# Side-chain changes in a minibinder against a Mesorhizobium toxin

The target is a toxin from an unclassified Mesorhizobium.

Target sequence: MVLDKRAQDFVDEHSVPGNRFEDQWHGIEWLICRKPEKGLPRHPQEPSKFLLLVVTGYDLAGTKEVWVLYSYDDSDVVVHAVTFAPNKPETDE

Starting binder: SKLEKIFSFLSKKDRKKAIKEIRSSLRSIYQLKYLIKYVNNPENVKEMKEVIKEYKKSILEILEELQKKYPNVSEEKWKKIYKVIKKLMN

Modelled complex:
């Protein structure tokens, strides 16, 4: 698995030893590397490109919802972006 | 919802299908527009923008197909529907 520089910087910034983001990220890595096809496809012609993984947060656990944009092929997973979900609803119309 | 209001005149089958497909495309547009801000590679940004355009085109094609299927609905009503949909896509 290869992370774009900004995605790696995001992970490094939020992976404080013992915090819950680090645990979330280890689970995300495991899932994407083993089952990359399980993300939500966001490219209408290329189902292995621009997949979105949404990892829900839990208020009781103090974890924020994480969004991961990635692509994959037979050999590799490339992570394009890692960020927290937007504060606004996806659709408010 | 806005989609349920503007499509209330459609048959139940056509309404459910159109709303489902349009909501799915709007969700993809919103998510891609948000994620572009965090993507570093300019070639990926460019392609994500092209994908957004494809989703917008797909939504407009759905409207065109419905307009053909419901020719008794006034052009003024379709203009209002297009205005609402274009606002939602942005």
């Amino acid at each position: 698995m290869v992370l774009d520089k900004r995605a790696q910087d995001f992970v490094d910034e939020h992976s404080v030893p013992g915090n819950r983001f680090e645990d979330q990220w280890h689970g995300i890595e495991w899932l994407i590397c083993r089952k990359p096809e399980k993300g939500l496809p966001r490219h209408p012609q290329e189902p292995s490109k621009f997949l979105l993984l949404v990892v829900t947060g839990y208020d009781l656990a103090g974890t924020k919802e994480v969004w991961v944009l990635y692509s994959y092929d037979d050999s590799d997973v490339v992570v394009h972006a890692v960020t927290f979900a937007p504060n606004k609803p996806e659709t408010d119309e | 919802s806005k989609l349920e209001k503007i499509f209330s005149f459609l048959s139940k089958k056509d309404r459910k299908k159109a709303i489902k497909e349009i909501r799915s495309s709007l969700r993809s547009i919103y998510q891609l527009k948000y994620l572009i801000k965090y993507v570093n590679n300019p070639e990926n940004v460019k392609e994500m923008k092209e994908v957004i355009k494809e989703y917008k085109k797909s939504i407009l094609e759905i409207l065109e197909e419905l307009q053909k299927k419901y020719p008794n609905v006034s052009e003024e009503k379709w203009k209002k529907i297009y205005k609402v949909i274009k606002k939602l896509m942005n």

All structures, and all gains, losses and ties in affinity, are computed rather than measured.

Round 1. The predicted affinity of the K2R+Y34W+L35R+E54Q variant comes out far behind that of the starting binder. No reliable bound structure emerges. In the starting design, the binder's Y34 and L35, on helix 2, both rest against the target's W67, and L35 also meets its L69. Placing charged arginine on this hydrophobic patch is a plausible cause, although it is not tested alone.

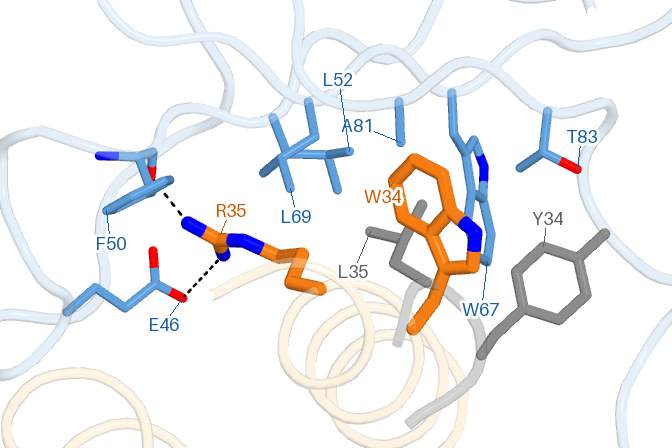
Y34W and L35R near the target's W67, L69 and T83, with old side chains in gray, new ones in orange and target residues in blue. The close-ups each come from a single predicted structure, whose polar contacts are dashed; the description keeps to bonds found in a majority of the models.

Round 2. R27K+K37R+Y38F+V39I likely makes a poorer binder than the running best, still the starting design. The binder's K27 keeps the salt bridge to the target's E90, R37 the backbone hydrogen bond to its R6, and F38 the packing on its T83. The larger I39 now lies against the target's H80. These largely preserved contacts do not explain the decline.

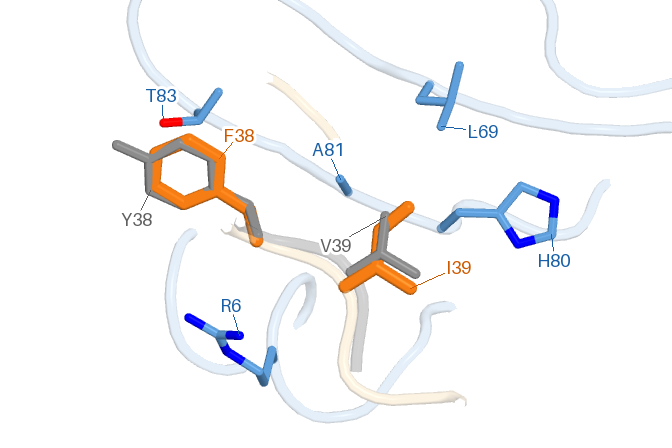
Y38F and V39I with the target's R6, H80 and T83.

Round 3. The model suggests that V51F leaves affinity much lower than before. On helix 3, the binder's valine contacts the target's H43, and phenylalanine also reaches its P44 and F50. However, the binder's R27 loses its salt bridge to the target's E90, and the binder's Y55 its hydrogen bond to the backbone of target R42. The ring probably needs more room than the site offers and shifts the binder.

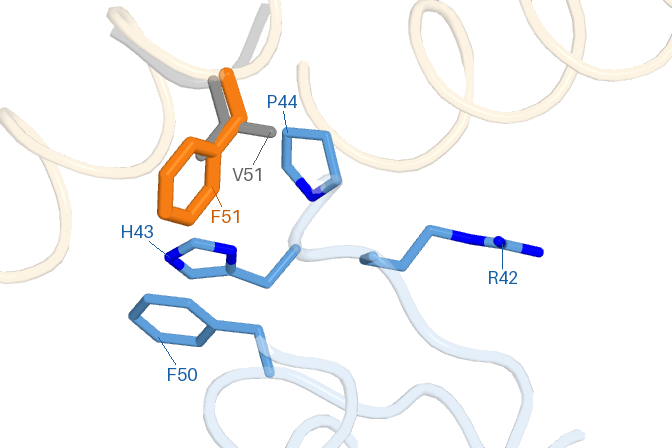
V51F with the target's H43, P44 and F50.

Round 4. The binder is altered by L32I+L35I+K37E+E47D, and its predicted grip stays about as it was. Both isoleucines retain the leucines' contacts, with I35 adding the target's A81. The binder's residue 37 bonds to target R6 through its backbone, which may explain why a charge reversal is tolerated. The shorter D47 loses a hydrogen bond to target H43 but keeps the salt bridge to target K49. The starting design remains the running best.

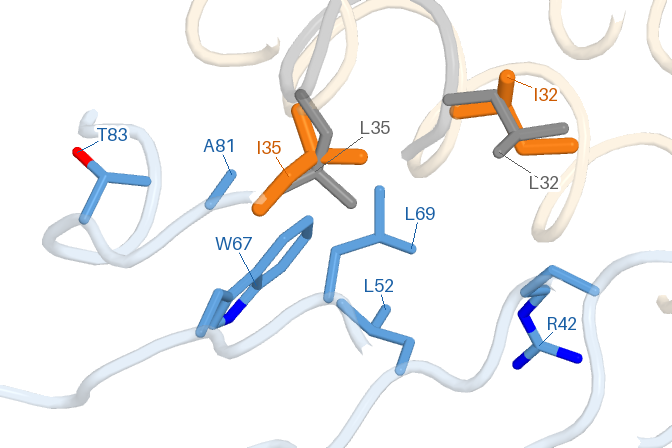
L35I and L32I with the target's R42, W67, L69 and A81.

Round 5. N40D is predicted to enhance affinity. In the loop after helix 2, the binder's asparagine simply rests against the target's R6. Aspartate keeps that contact and adds hydrogen bonds to the backbone of the target's K5 and R6. A carboxylate accepts such bonds well and suits these basic neighbors, apparently outweighing repulsion from the target's nearby D4. This variant becomes the running best.

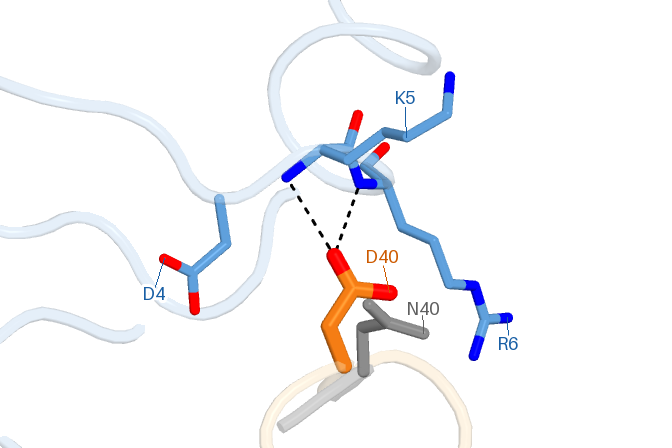
N40D with the target's D4, K5 and R6.

Round 6. Set against the running best, the E54M variant comes out about even in computed affinity. On helix 3, the binder's glutamate hydrogen-bonds to the target's Q45, whereas methionine lies against its P44 and Q45. The nonpolar contact seems to compensate for the lost bond, and the change is not kept.

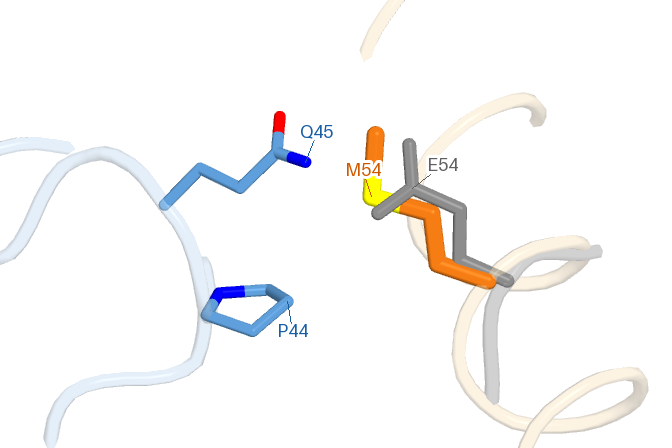
E54M with the target's P44 and Q45.

Round 7. With S28Y, the design is likely a poorer binder than the running best. The binder's small serine on helix 2 only grazes the target's R42. Tyrosine reaches the target's P41 and hydrogen-bonds to the backbone of its F50, but the binder's Q31 and L32 lose their hold on R42. The binder's Y34 also loses its bond to the backbone of target F84. The added bulk appears to displace more useful interactions than it creates.

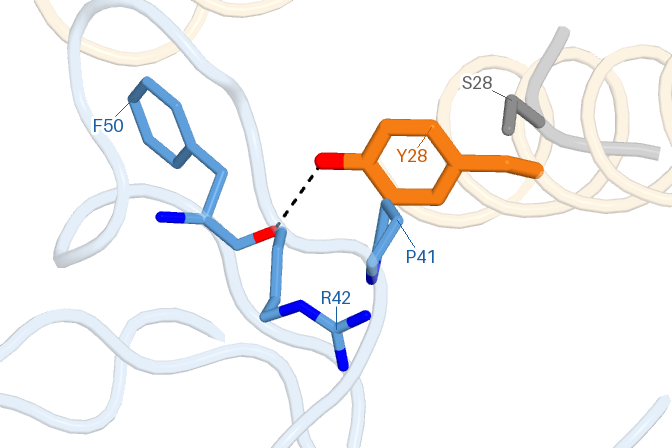
S28Y with the target's P41, R42 and F50.

Round 8. The model suggests that K2R+Y38F+D40N+I85T leaves affinity about where it was. The binder's R2 only brushes the target's D92, F38 still meets its T83, and T85 on helix 4 makes no lasting contact. Restoring asparagine at binder position 40 removes the backbone hydrogen bonds gained in round 5. The contacts do not explain why no penalty follows, so the advantage of aspartate may depend on context. The running best keeps D40.

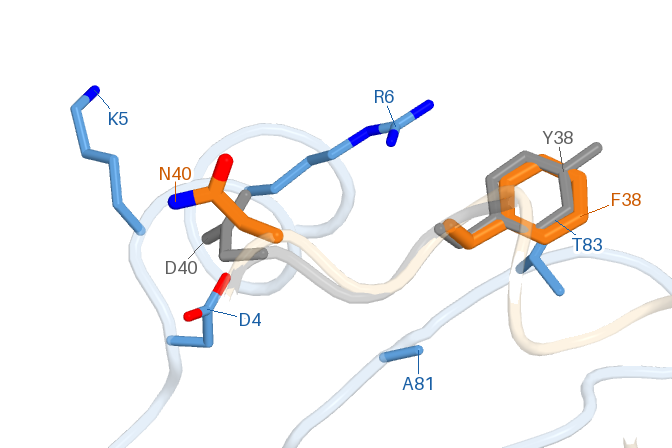
D40N and Y38F with the target's K5, R6 and T83.

Round 9. Y30D+L35R+Y38H+M48Q greatly loosens the binder's predicted grip, and no dependable complex is obtained. In the running best, the binder's Y30 contacts target P86, L35 target W67 and L69, Y38 target T83, and M48 target F50 and L69. Each replacement is more polar, which probably suits this largely hydrophobic surface poorly. L35R recurs from round 1, but again shares the result with other changes.

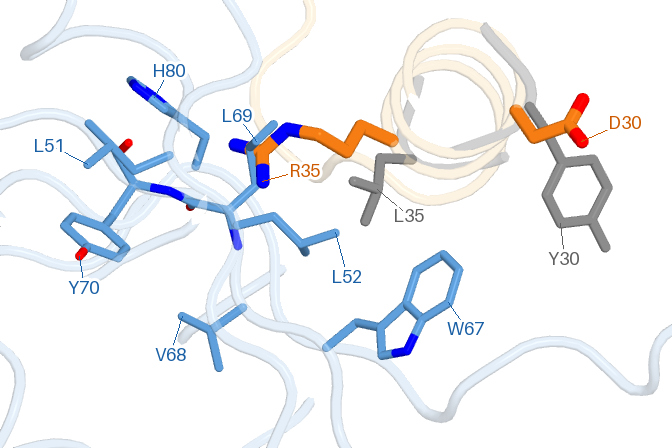
L35R and Y30D, with the variant laid onto the earlier design's pose, near the target's L52, W67 and L69.

Round 10. K2R alone is predicted to be roughly neutral for affinity. The binder's lysine on helix 1 skims the target's terminal D92 and E93, while arginine settles against E93. Both are positive, and contact with a chain end that is probably mobile may be worth little. The change is not carried forward.

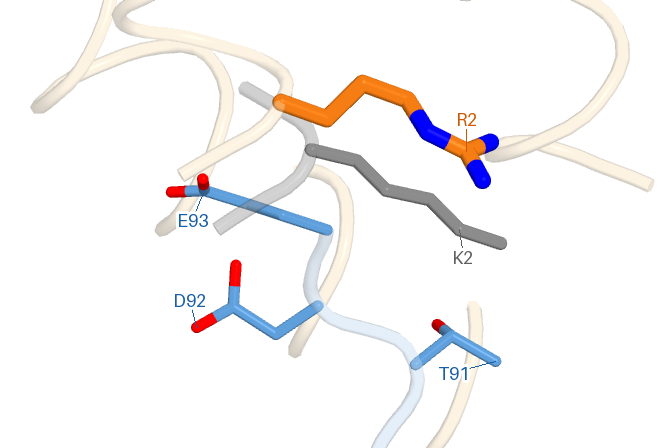
K2R with the target's T91, D92 and E93.

Round 11. The modelled affinity of the K2H+Y34V+D40R+V51S variant falls behind the running best. The binder's H2 gains a backbone hydrogen bond to target D92, but V34 loses the tyrosine's contact with target T83 and its bond to the backbone of target F84. The binder's R40 gives up the aspartate's hydrogen bonds and puts positive charge beside target R6, while S51 makes only glancing contact with target H43 and P44. Any of these losses could contribute.

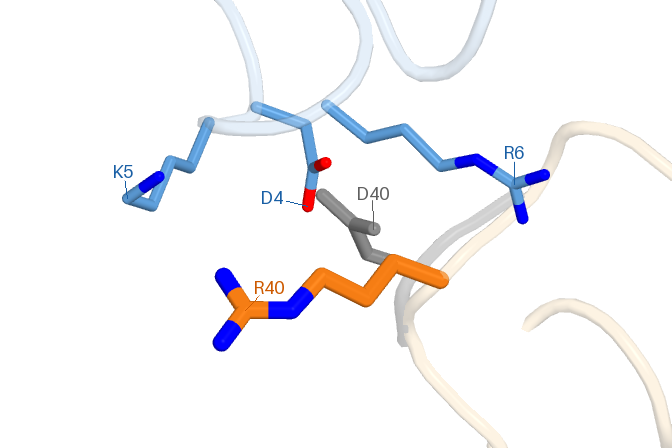
D40R with the target's D4, K5 and R6.

Round 12. L32M+Y34E+Y38K+M48I likely gives a weaker binder than the running best. The binder's M32 adds contact with target L69, I48 loses it, and K38 still lies on target T83. Like valine in round 11, glutamate at binder position 34 keeps the target's W67 and P86 but loses its T83 and F84. The repeated pattern suggests that tyrosine's reach and hydrogen bonding matter, although neither replacement is isolated.

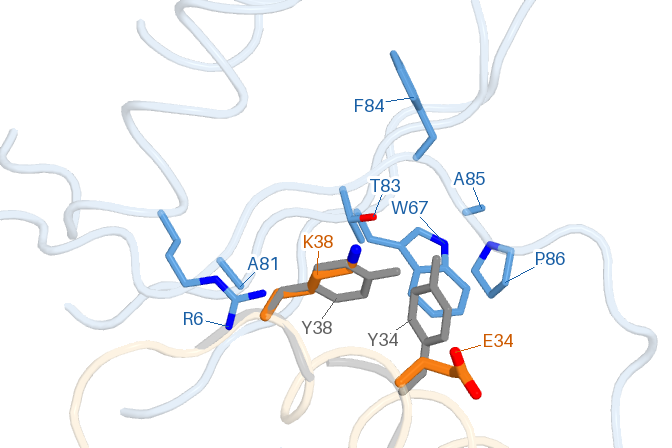
Y34E and Y38K with the target's W67, T83, F84 and P86.

Round 13. The model suggests that S28A+Q31D+V51A+E54M raises affinity above its previous level. The binder's D31 replaces glutamine's hydrogen bond to target R42 with a salt bridge, while still touching target L52 and W67. The binder's A28 also packs against R42. Its A51 withdraws from the target's H43 and P44, while M54 covers both and Y55 gains a bond to the H43 backbone. Charge pairing and a closer fit are plausible reasons, but only E54M has been tested alone, with a neutral result. All four changes enter the running best.

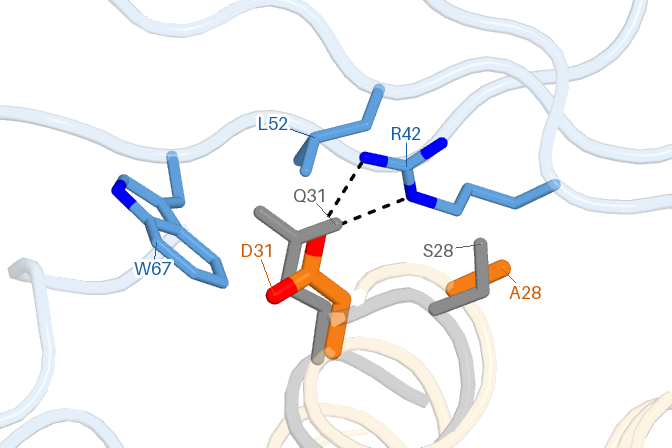
Q31D and S28A with the target's R42, L52 and W67.

Round 14. The binder is altered by D31E+L32Y+L35Y+M54I, and its predicted grip weakens sharply. No trustworthy binding arrangement is found. The changes lengthen the binder's acidic partner for target R42, replace the leucines facing target R42, W67 and L69 with aromatic rings, and remove the methionine lying along target H43 to Q45. Crowding along helix 2 is a reasonable but unconfirmed explanation.

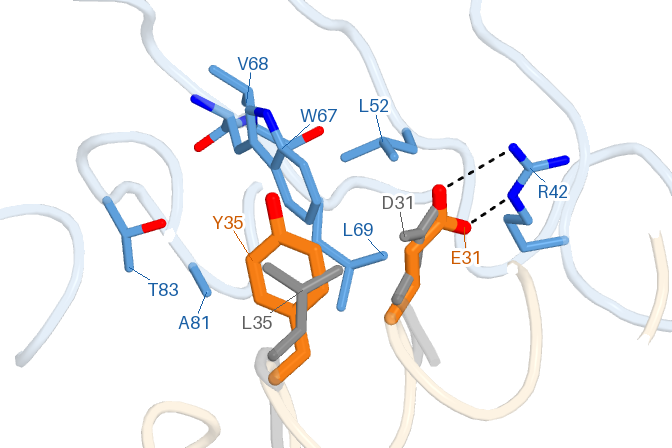
L35Y and D31E with the target's R42, L52, W67 and L69.

Round 15. S1A is computed to reduce affinity. At the binder's N-terminus, serine and alanine alike make only marginal contact with the target's D92 and E93. Elsewhere, the binder's R27 loses a hydrogen bond to the backbone of target E90, and its Y30 regains target P86. The local contacts offer no clear explanation, and serine stays.

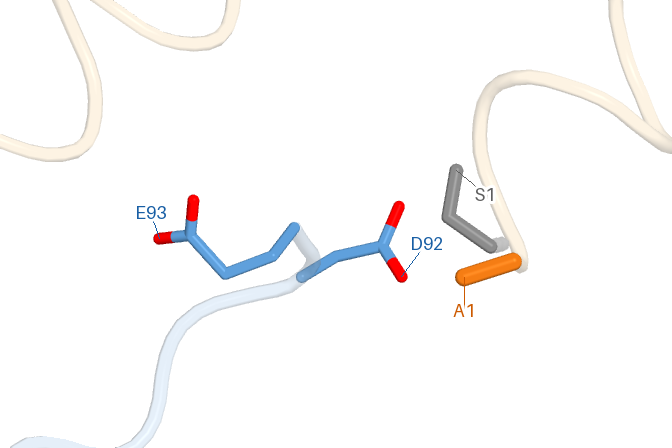
S1A with the target's D92 and E93.

Round 16. The predicted affinity of the L32Y variant comes out far behind the running best. The binder's leucine rests on target R42, and tyrosine adds contact with target F50 and hydrogen bonds to the backbone of target R42 and H43. However, contacts formed in round 13 disappear: binder A28 leaves R42, M54 leaves H43, and Y55 loses its bond to the H43 backbone. The ring seems to wedge the surfaces apart, consistent with the tolerance of compact isoleucine in round 4.

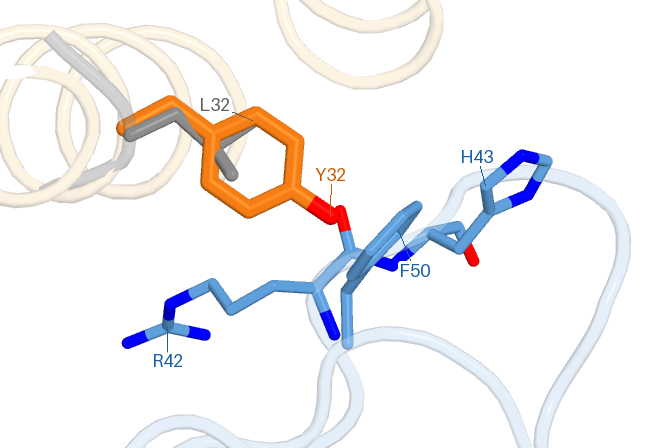
L32Y with the target's R42, H43 and F50.

The best design overall is that of round 13. It carries S28A+Q31D+N40D+V51A+E54M, has a confidently modelled interface, and is predicted to bind far better than the starting design.

Final binder: SKLEKIFSFLSKKDRKKAIKEIRSSLRAIYDLKYLIKYVDNPENVKEMKEAIKMYKKSILEILEELQKKYPNVSEEKWKKIYKVIKKLMN

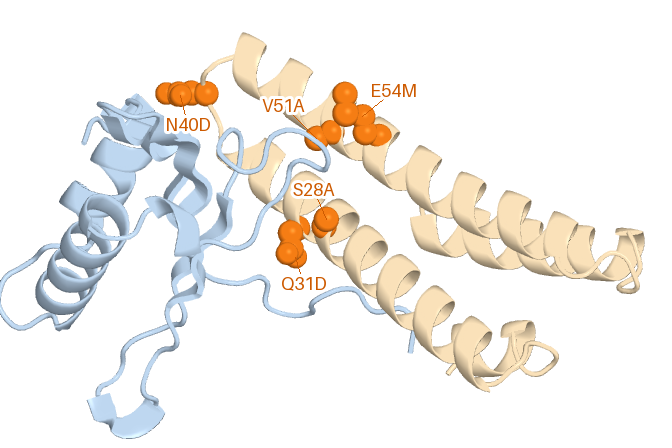
The whole final complex, with the target in pale blue, the binder in pale orange and side chains that differ from the start as orange spheres.

Against this target, the predictions favor a hydrophobic core formed by binder helices 2 and 3. It uses leucine or isoleucine at binder position 35 and methionine at 48 against the target's F50, W67 and L69, with tyrosine at 34 spanning target W67 and T83 to P86. Around the target's R42 to P44, they favor aspartate at binder position 31, a compact aliphatic residue at 32 and alanines at 28 and 51, with M54 and Y55 alongside. Support for most of these choices comes from combined changes.

At the edges, the predictions favor aspartate at binder position 40, beside the target's K5 and R6, though perhaps not in every context. An acidic residue at 47 pairs with target K49, and the binder's R23 and R27 meet the target's acidic tail. The clearest thing to avoid is an aromatic ring at binder position 28, 32 or 51, where each one tested alone adds contacts yet lowers predicted affinity. Arginine or tyrosine at 35 and replacement of Y34 also appear unfavorable, though only as parts of larger sets of changes.